Scientist: How does an antibody grip a helical surface where small side chains and nonpolar patches lie among charged groups? It has to fit closely without leaving buried polar atoms unpaired. The target is a sulfurtransferase from Actinomycetota, and the binder is an Fv.

Target sequence: MVTPAEEQPETITVDAWLTGARASLDRVQPQDLAQEIADGAIVIDTRDSADREAEGALPGAVIVTRNVLEWRMSPSSPTRLEGITADSRVIIVCNDGFSSSIAAAGLHDLGLPRATDLVGGYRAWRAAGN

Starting design: VH: EVQLVQSGAEVKKPGSSVKVSCKASGGNVRRSQISWVRQAPGQGLEWMGAIFLLHGITNYAQKFQGRVTITADESTSTAYMELSSLRSEDTAVYYCARRGRHSPLLRYWGQGTLVTVSS VL: NFMLTQPHSVSESPGKTVTISCTRSSGSTEPLVVQWYQQRPGSAPTTVIYENSKRPSGVPDRFSGSIDSSSNSASLTISGLKTEDEADYYCQSVDISTRNFIFGGGTKLTVL

Colleague: The structures and effects I describe are a model's predictions, plausible but unconfirmed by measurement. Numbering is sequential along each chain, and I call binder residues heavy or light.

Scientist: How would light I96T change the interaction with the target?

Colleague: It is predicted to strengthen it greatly, giving a new working design. In CDR-L3, threonine rests against target Thr19 and Arg22 as isoleucine does, and its smaller, more polar side chain may suit those neighbours. Heavy Arg101 also gains hydrogen bonds to target Ser24 and His108, so part of the benefit may be indirect.

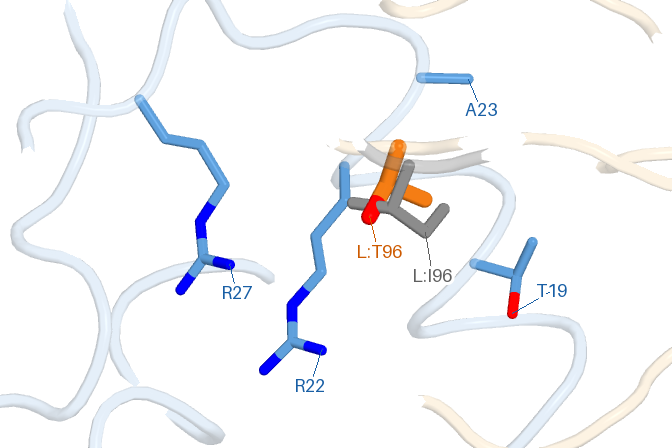
Light I96T, with the old side chain gray, the new one orange, and target Thr19, Arg22 and Ala23 blue. The close-ups each come from a single predicted structure, whose polar contacts are dashed; the text counts only contacts that most of the models share.

Scientist: Say what heavy R99Y with light E51L does to the interaction.

Colleague: It loosens it sharply in the model. Beforehand, heavy Arg99 hydrogen-bonds to target Gly20, Ala23 and Ser24, and light Glu51 to target Thr13. The variant cannot be placed reliably. Losing those bonds is a plausible cause, but I can't divide the blame.

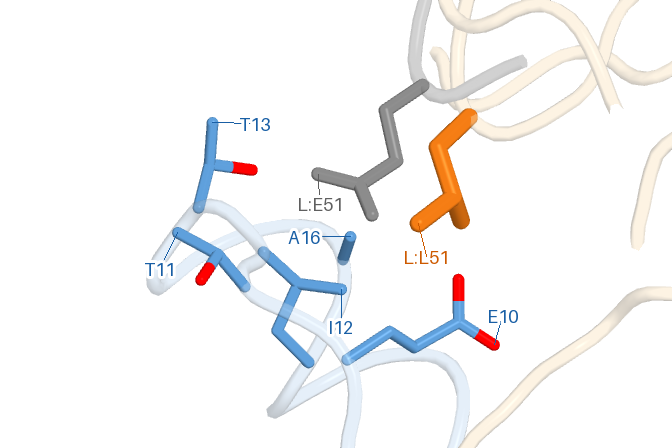
Light E51L, shown with target Ile12, Thr13 and Ala16.

Scientist: Does heavy R31N with heavy Y108F improve affinity?

Colleague: No, predicted affinity is steady, and neither mutation is kept. In CDR-H1, arginine lies against target Asp109, which asparagine only grazes. In CDR-H3, tyrosine touches target Ala5 and hydrogen-bonds to the Glu6 backbone, while phenylalanine finds no lasting partner. These contacts seem dispensable.

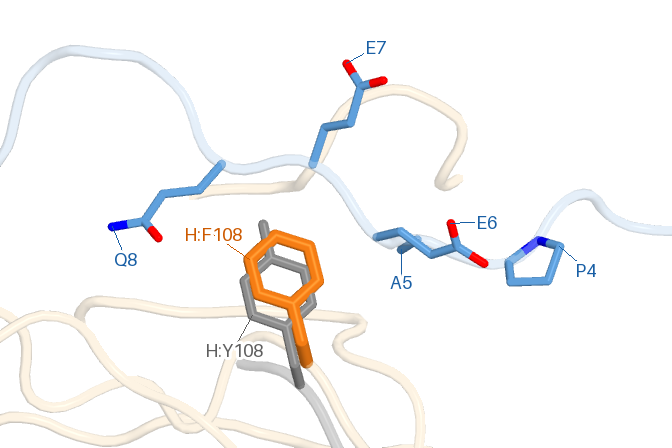
Heavy Y108F, shown with target Ala5, Glu6 and Glu7.

Scientist: After heavy S103P and light E30G, how well does the antibody bind?

Colleague: It is expected to bind far less well. Heavy Ser103 only brushes target Ile12 and Gly20, while light Glu30 forms a salt bridge with target Arg22. The variant has no trustworthy structure. Proline restricts a backbone and glycine frees it, so either might disturb its loop.

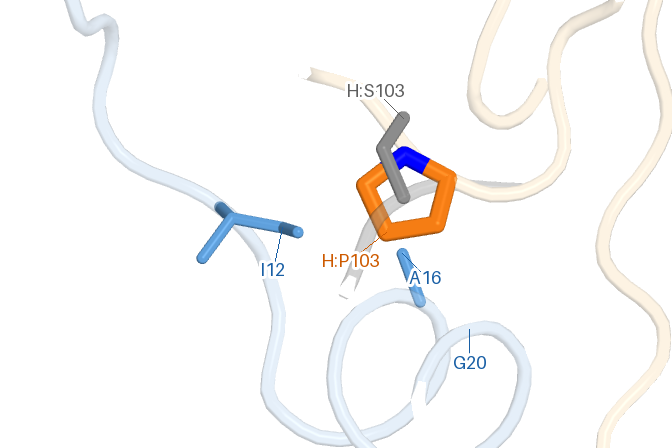
Heavy S103P, shown with target Ile12, Ala16 and Gly20.

Scientist: How would light V94S change the interaction?

Colleague: It would weaken it greatly, by prediction. This CDR-L3 valine sits against target Thr19 and Ala23. The serine variant's placement is uncertain, but this is a lone mutation, and I infer that the target's methyl groups need a nonpolar partner that serine cannot supply.

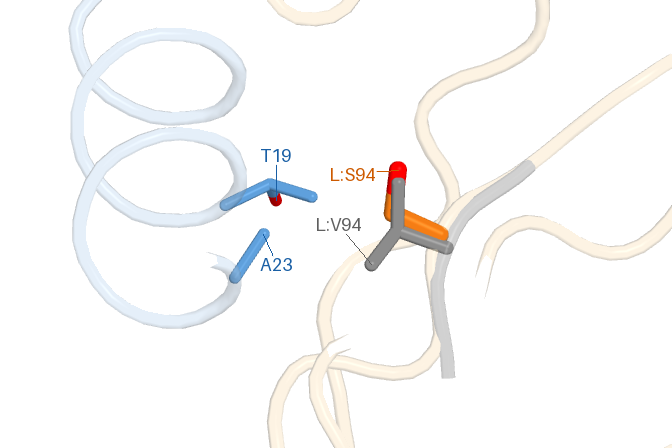
Light V94S laid onto the earlier design's pose, with target Thr19 and Ala23.

Scientist: Say what heavy Y108R does to the interaction.

Colleague: It loosens the modelled interaction. Arginine keeps neither of tyrosine's contacts with target Ala5 and Glu6, and heavy Arg101 loses its bonds to target Ser24 and His108. Phenylalanine gives up the same local contacts harmlessly in the earlier pair, so the wider disturbance may matter more.

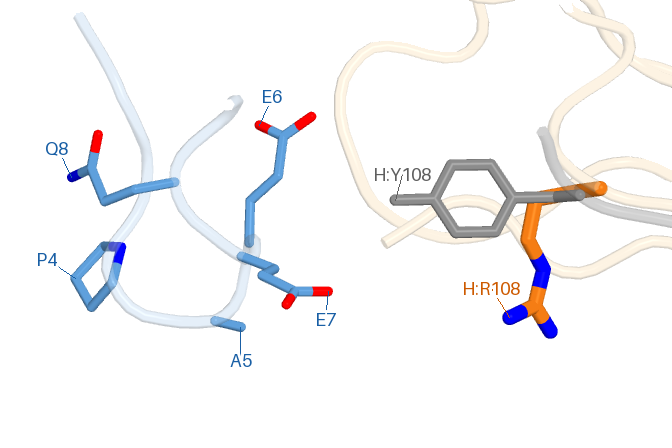
Heavy Y108R, shown with target Ala5, Glu6 and Glu7.

Scientist: Can you tell me whether light P56T improves affinity?

Colleague: No, computed affinity is steady. Neither proline nor threonine at this CDR-L2 position keeps in touch with the target, which probably explains it. The working design still carries only light I96T.

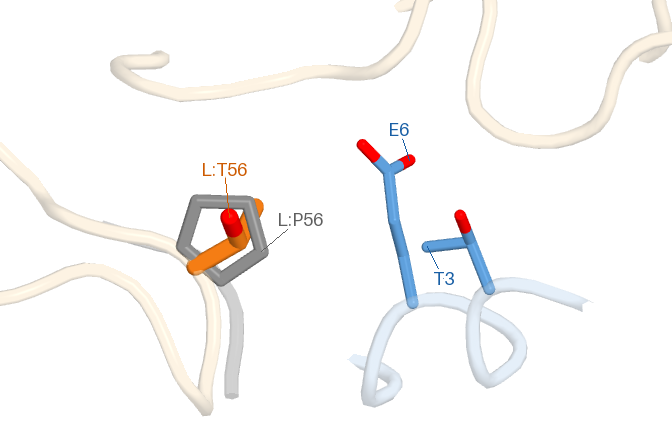
Light P56T, shown with target Thr3 and Glu6.

Scientist: After heavy Y108F alone, how well does it bind?

Colleague: Probably about as well as before, the model says, so tyrosine stays. Removing the hydroxyl removes the hydrogen bond to the target Glu6 backbone, and the ring leans on Glu6 instead of Ala5. That bond appears to add little.

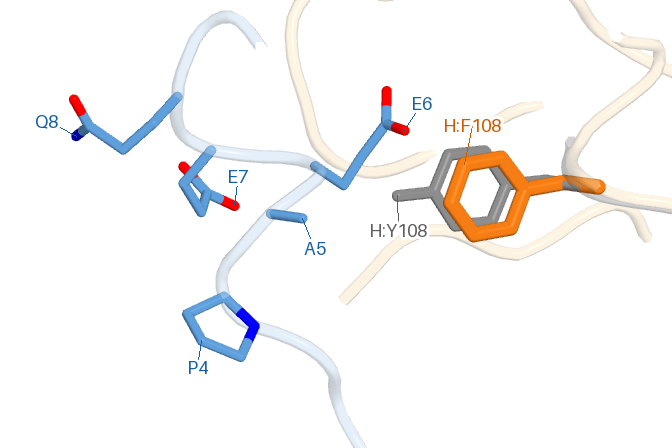
Heavy Y108F, shown with target residues Pro4 through Gln8.

Scientist: How would light E30D with light E51D change the interaction?

Colleague: It is predicted to strengthen it, and both join the working design. Each acid becomes one carbon shorter. Light Asp30 gives up the salt bridge to target Arg22. Light Asp51, in CDR-L2, keeps the hydrogen bonds to target Thr13 and the contact with Ala16, but lies against Thr13 instead of Ile12.

Target Glu10 gains a salt bridge from heavy Arg107 and contact with light Tyr50, and heavy Pro104 meets target Thr19, although hydrogen bonds to target Ser24 and Thr11 go. The interface may settle more snugly, but neither mutation can take sole credit.

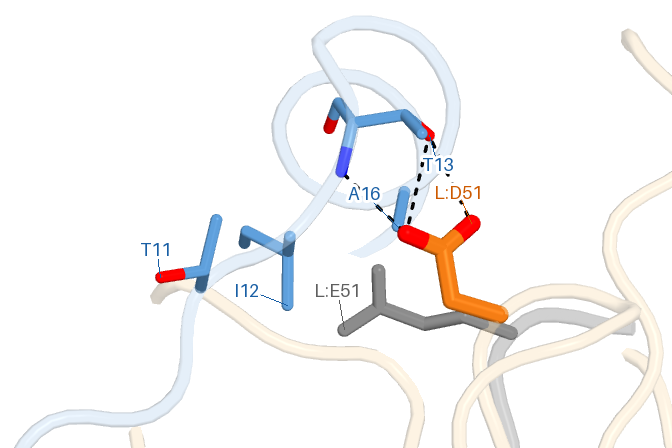
Light E51D, shown with target Ile12, Thr13 and Ala16.

Scientist: Say what light V33L does to the interaction.

Colleague: It loosens it in the prediction. This CDR-L1 valine covers target Asp15 and Ala16, whereas leucine reaches Ala16 and Thr19. Light Tyr50, Asp51 and Lys54 lose their packing against target Ile12, Ala16 and Thr11, respectively. The extra bulk may prop those neighbours away.

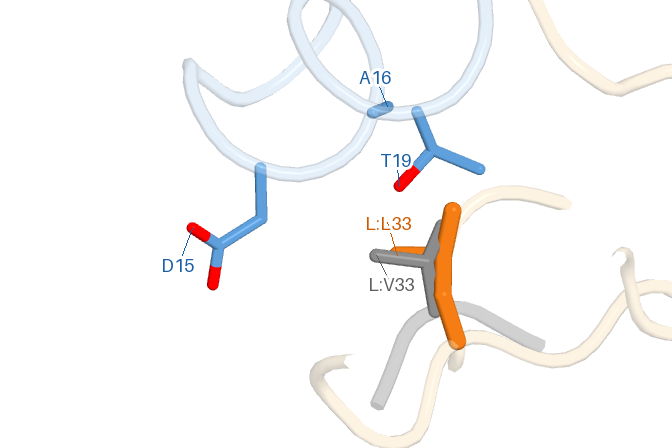
Light V33L, shown with target Asp15, Ala16 and Thr19.

Scientist: Does heavy R107Y improve affinity?

Colleague: No, predicted affinity drops. This CDR-H3 position trades its salt bridge with target Glu10 for a hydrogen bond to the Glu7 backbone. The antibody shifts, parting heavy Arg101 from its salt bridge with target Asp109, and heavy His102 from target Trp17. Positive charge may suit this acidic target loop better than a ring does.

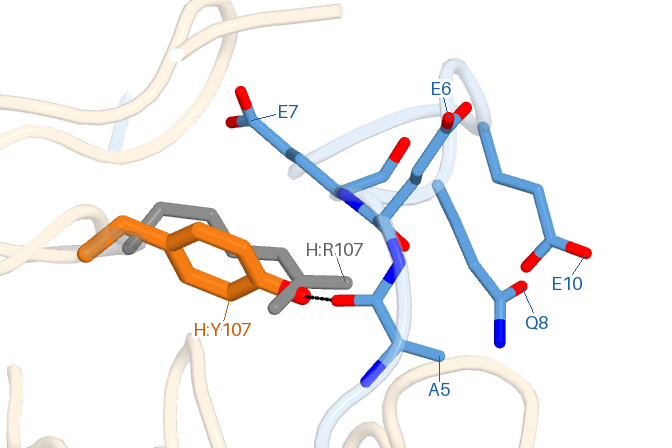
Heavy R107Y, shown with target Glu7, Gln8 and Glu10.

Scientist: After light S57L, how well does it bind?

Colleague: It is expected to bind about as well as before, so serine stays. Leucine reaches from CDR-L2 to target Gln8, where serine has no stable contact. Touching a polar loop residue may bury too little nonpolar surface to matter.

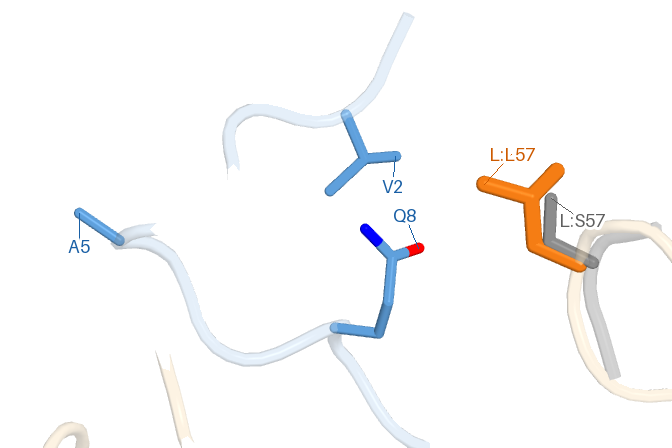
Light S57L, shown with target Val2, Ala5 and Gln8.

Scientist: How would heavy F52S change the interaction?

Colleague: It likely wouldn't change it, according to the model. The CDR-H2 phenylalanine rests on target Ser24, and serine lets that contact go, so the ring seems to contribute little. The working design is unchanged.

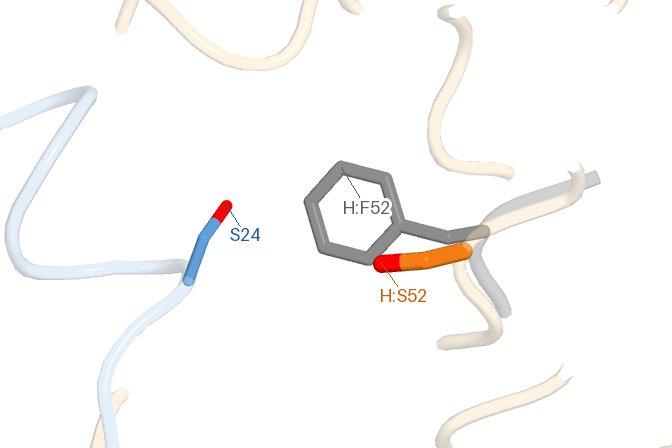
Heavy F52S, shown with target Ser24.

Scientist: Say what heavy H102F does to the interaction.

Colleague: It tightens the predicted interaction and enters the working design. Histidine at this CDR-H3 position touches target Trp17, while phenylalanine also reaches target Ala21, Ile102 and Ala105. That patch is nonpolar, and probably prefers a ring with no nitrogens to strip of water. Neighbouring heavy Arg101 also gains a backbone-to-backbone hydrogen bond with target Ala21.

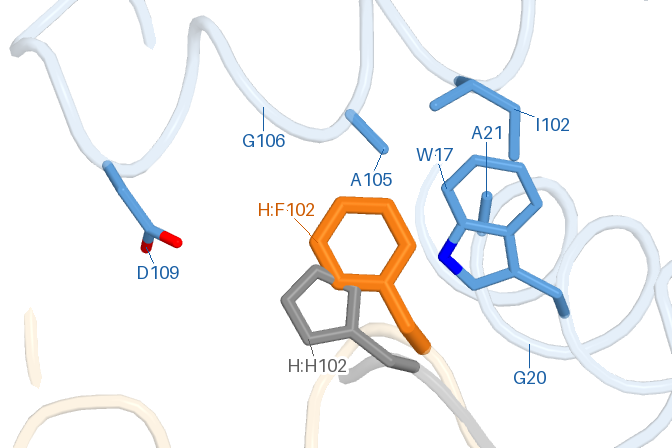
Heavy H102F, shown with target Trp17, Ala21, Ile102 and Ala105.

Scientist: Does heavy F52L with light D51E improve affinity?

Colleague: No, computed affinity drops. Heavy Leu52 loses the contact with target Ser24. Light Glu51 still bonds to target Thr13, but its packing moves back to Ile12. Despite new contacts elsewhere, heavy Arg101 loses its hydrogen bonds to target Ala21 and His108. Since serine is tolerated at heavy 52, I suspect the longer acid, though this step doesn't isolate it.

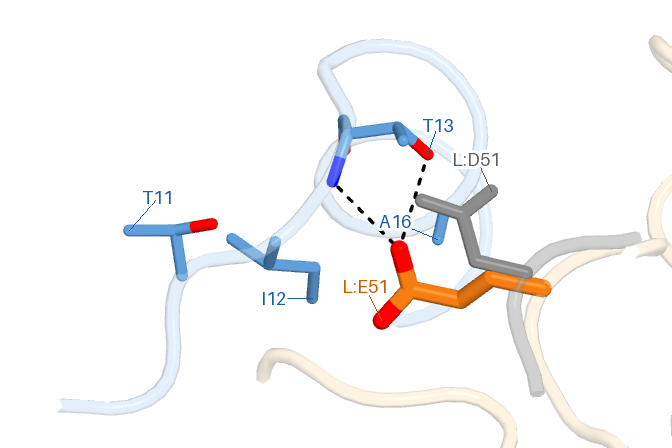
Light D51E, shown with target Ile12, Thr13 and Ala16.

Scientist: After heavy R99Y and heavy R107K, how well does it bind?

Colleague: Probably less well than before, by prediction. Heavy Tyr99 merely skims target Ala23, lacking arginine's hydrogen bond to the target Gly20 backbone. Heavy Lys107 loses arginine's faint touch on target Glu7 and Gln8, and heavy Phe102 slips off target Ile102. CDR-H3 may sit less securely.

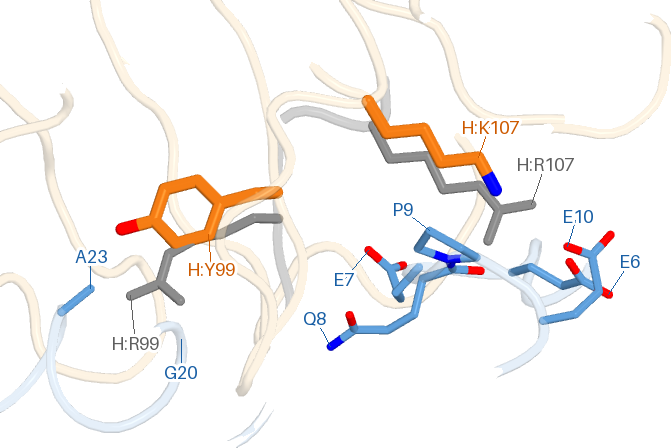
Heavy R107K and R99Y, shown with target Glu7, Gln8, Gly20 and Ala23.

Scientist: How would heavy R107K alone change the interaction?

Colleague: It isn't expected to change it, so arginine stays. Lysine replaces glancing contacts with a salt bridge to target Glu10, while heavy Tyr108 leaves target Glu7 and light Val94 leaves target Ala23. Either positive side chain seems to serve, which points to heavy R99Y as the likely liability in the previous step.

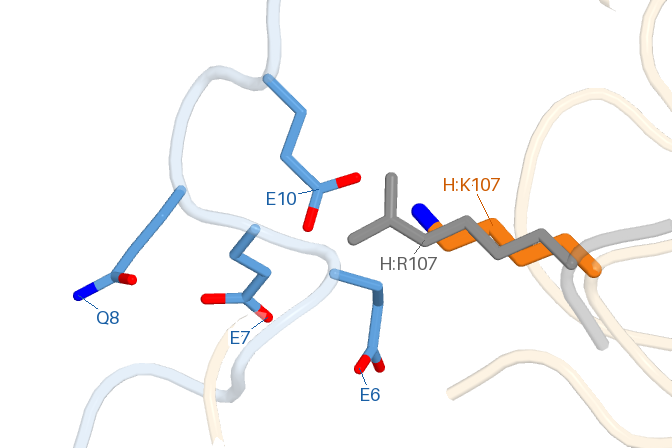
Heavy R107K, shown with target Glu7, Gln8 and Glu10.

Scientist: Which design comes out best overall?

Colleague: The one carrying light I96T, E30D and E51D with heavy H102F. It is predicted to bind far better than the start, with a confidently modelled interface.

Its sequence: VH: EVQLVQSGAEVKKPGSSVKVSCKASGGNVRRSQISWVRQAPGQGLEWMGAIFLLHGITNYAQKFQGRVTITADESTSTAYMELSSLRSEDTAVYYCARRGRFSPLLRYWGQGTLVTVSS VL: NFMLTQPHSVSESPGKTVTISCTRSSGSTDPLVVQWYQQRPGSAPTTVIYDNSKRPSGVPDRFSGSIDSSSNSASLTISGLKTEDEADYYCQSVDTSTRNFIFGGGTKLTVL

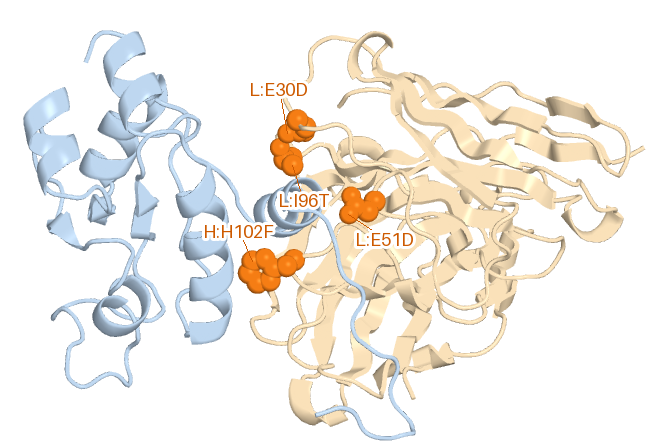
The whole final complex, with the target pale blue, the binder pale orange, and side chains that differ from the start as orange spheres.

Scientist: What does this target want from a binder?

Colleague: In CDR-H3, the predictions favor phenylalanine at heavy 102 for the nonpolar patch around target Trp17, and arginine at heavy 99 to bond with the target backbone. They favor a positive charge at heavy 107 and an aromatic ring over arginine at heavy 108. Heavy Arg101 engages target His108 and Asp109 and loses contacts in several poorer variants, though it is never itself mutated.

On the light chain, they favor compact side chains along the target helix: valine at 33 and 94, and threonine at 96. Light 51 suits an acid that bonds to target Thr13, best as aspartate alongside light Asp30. Heavy 52 and light 56 and 57 appear more forgiving.

The predictions argue against extra bulk at light 33, serine at light 94, tyrosine at heavy 99 or 107, and the pairing of heavy Pro103 with light Gly30.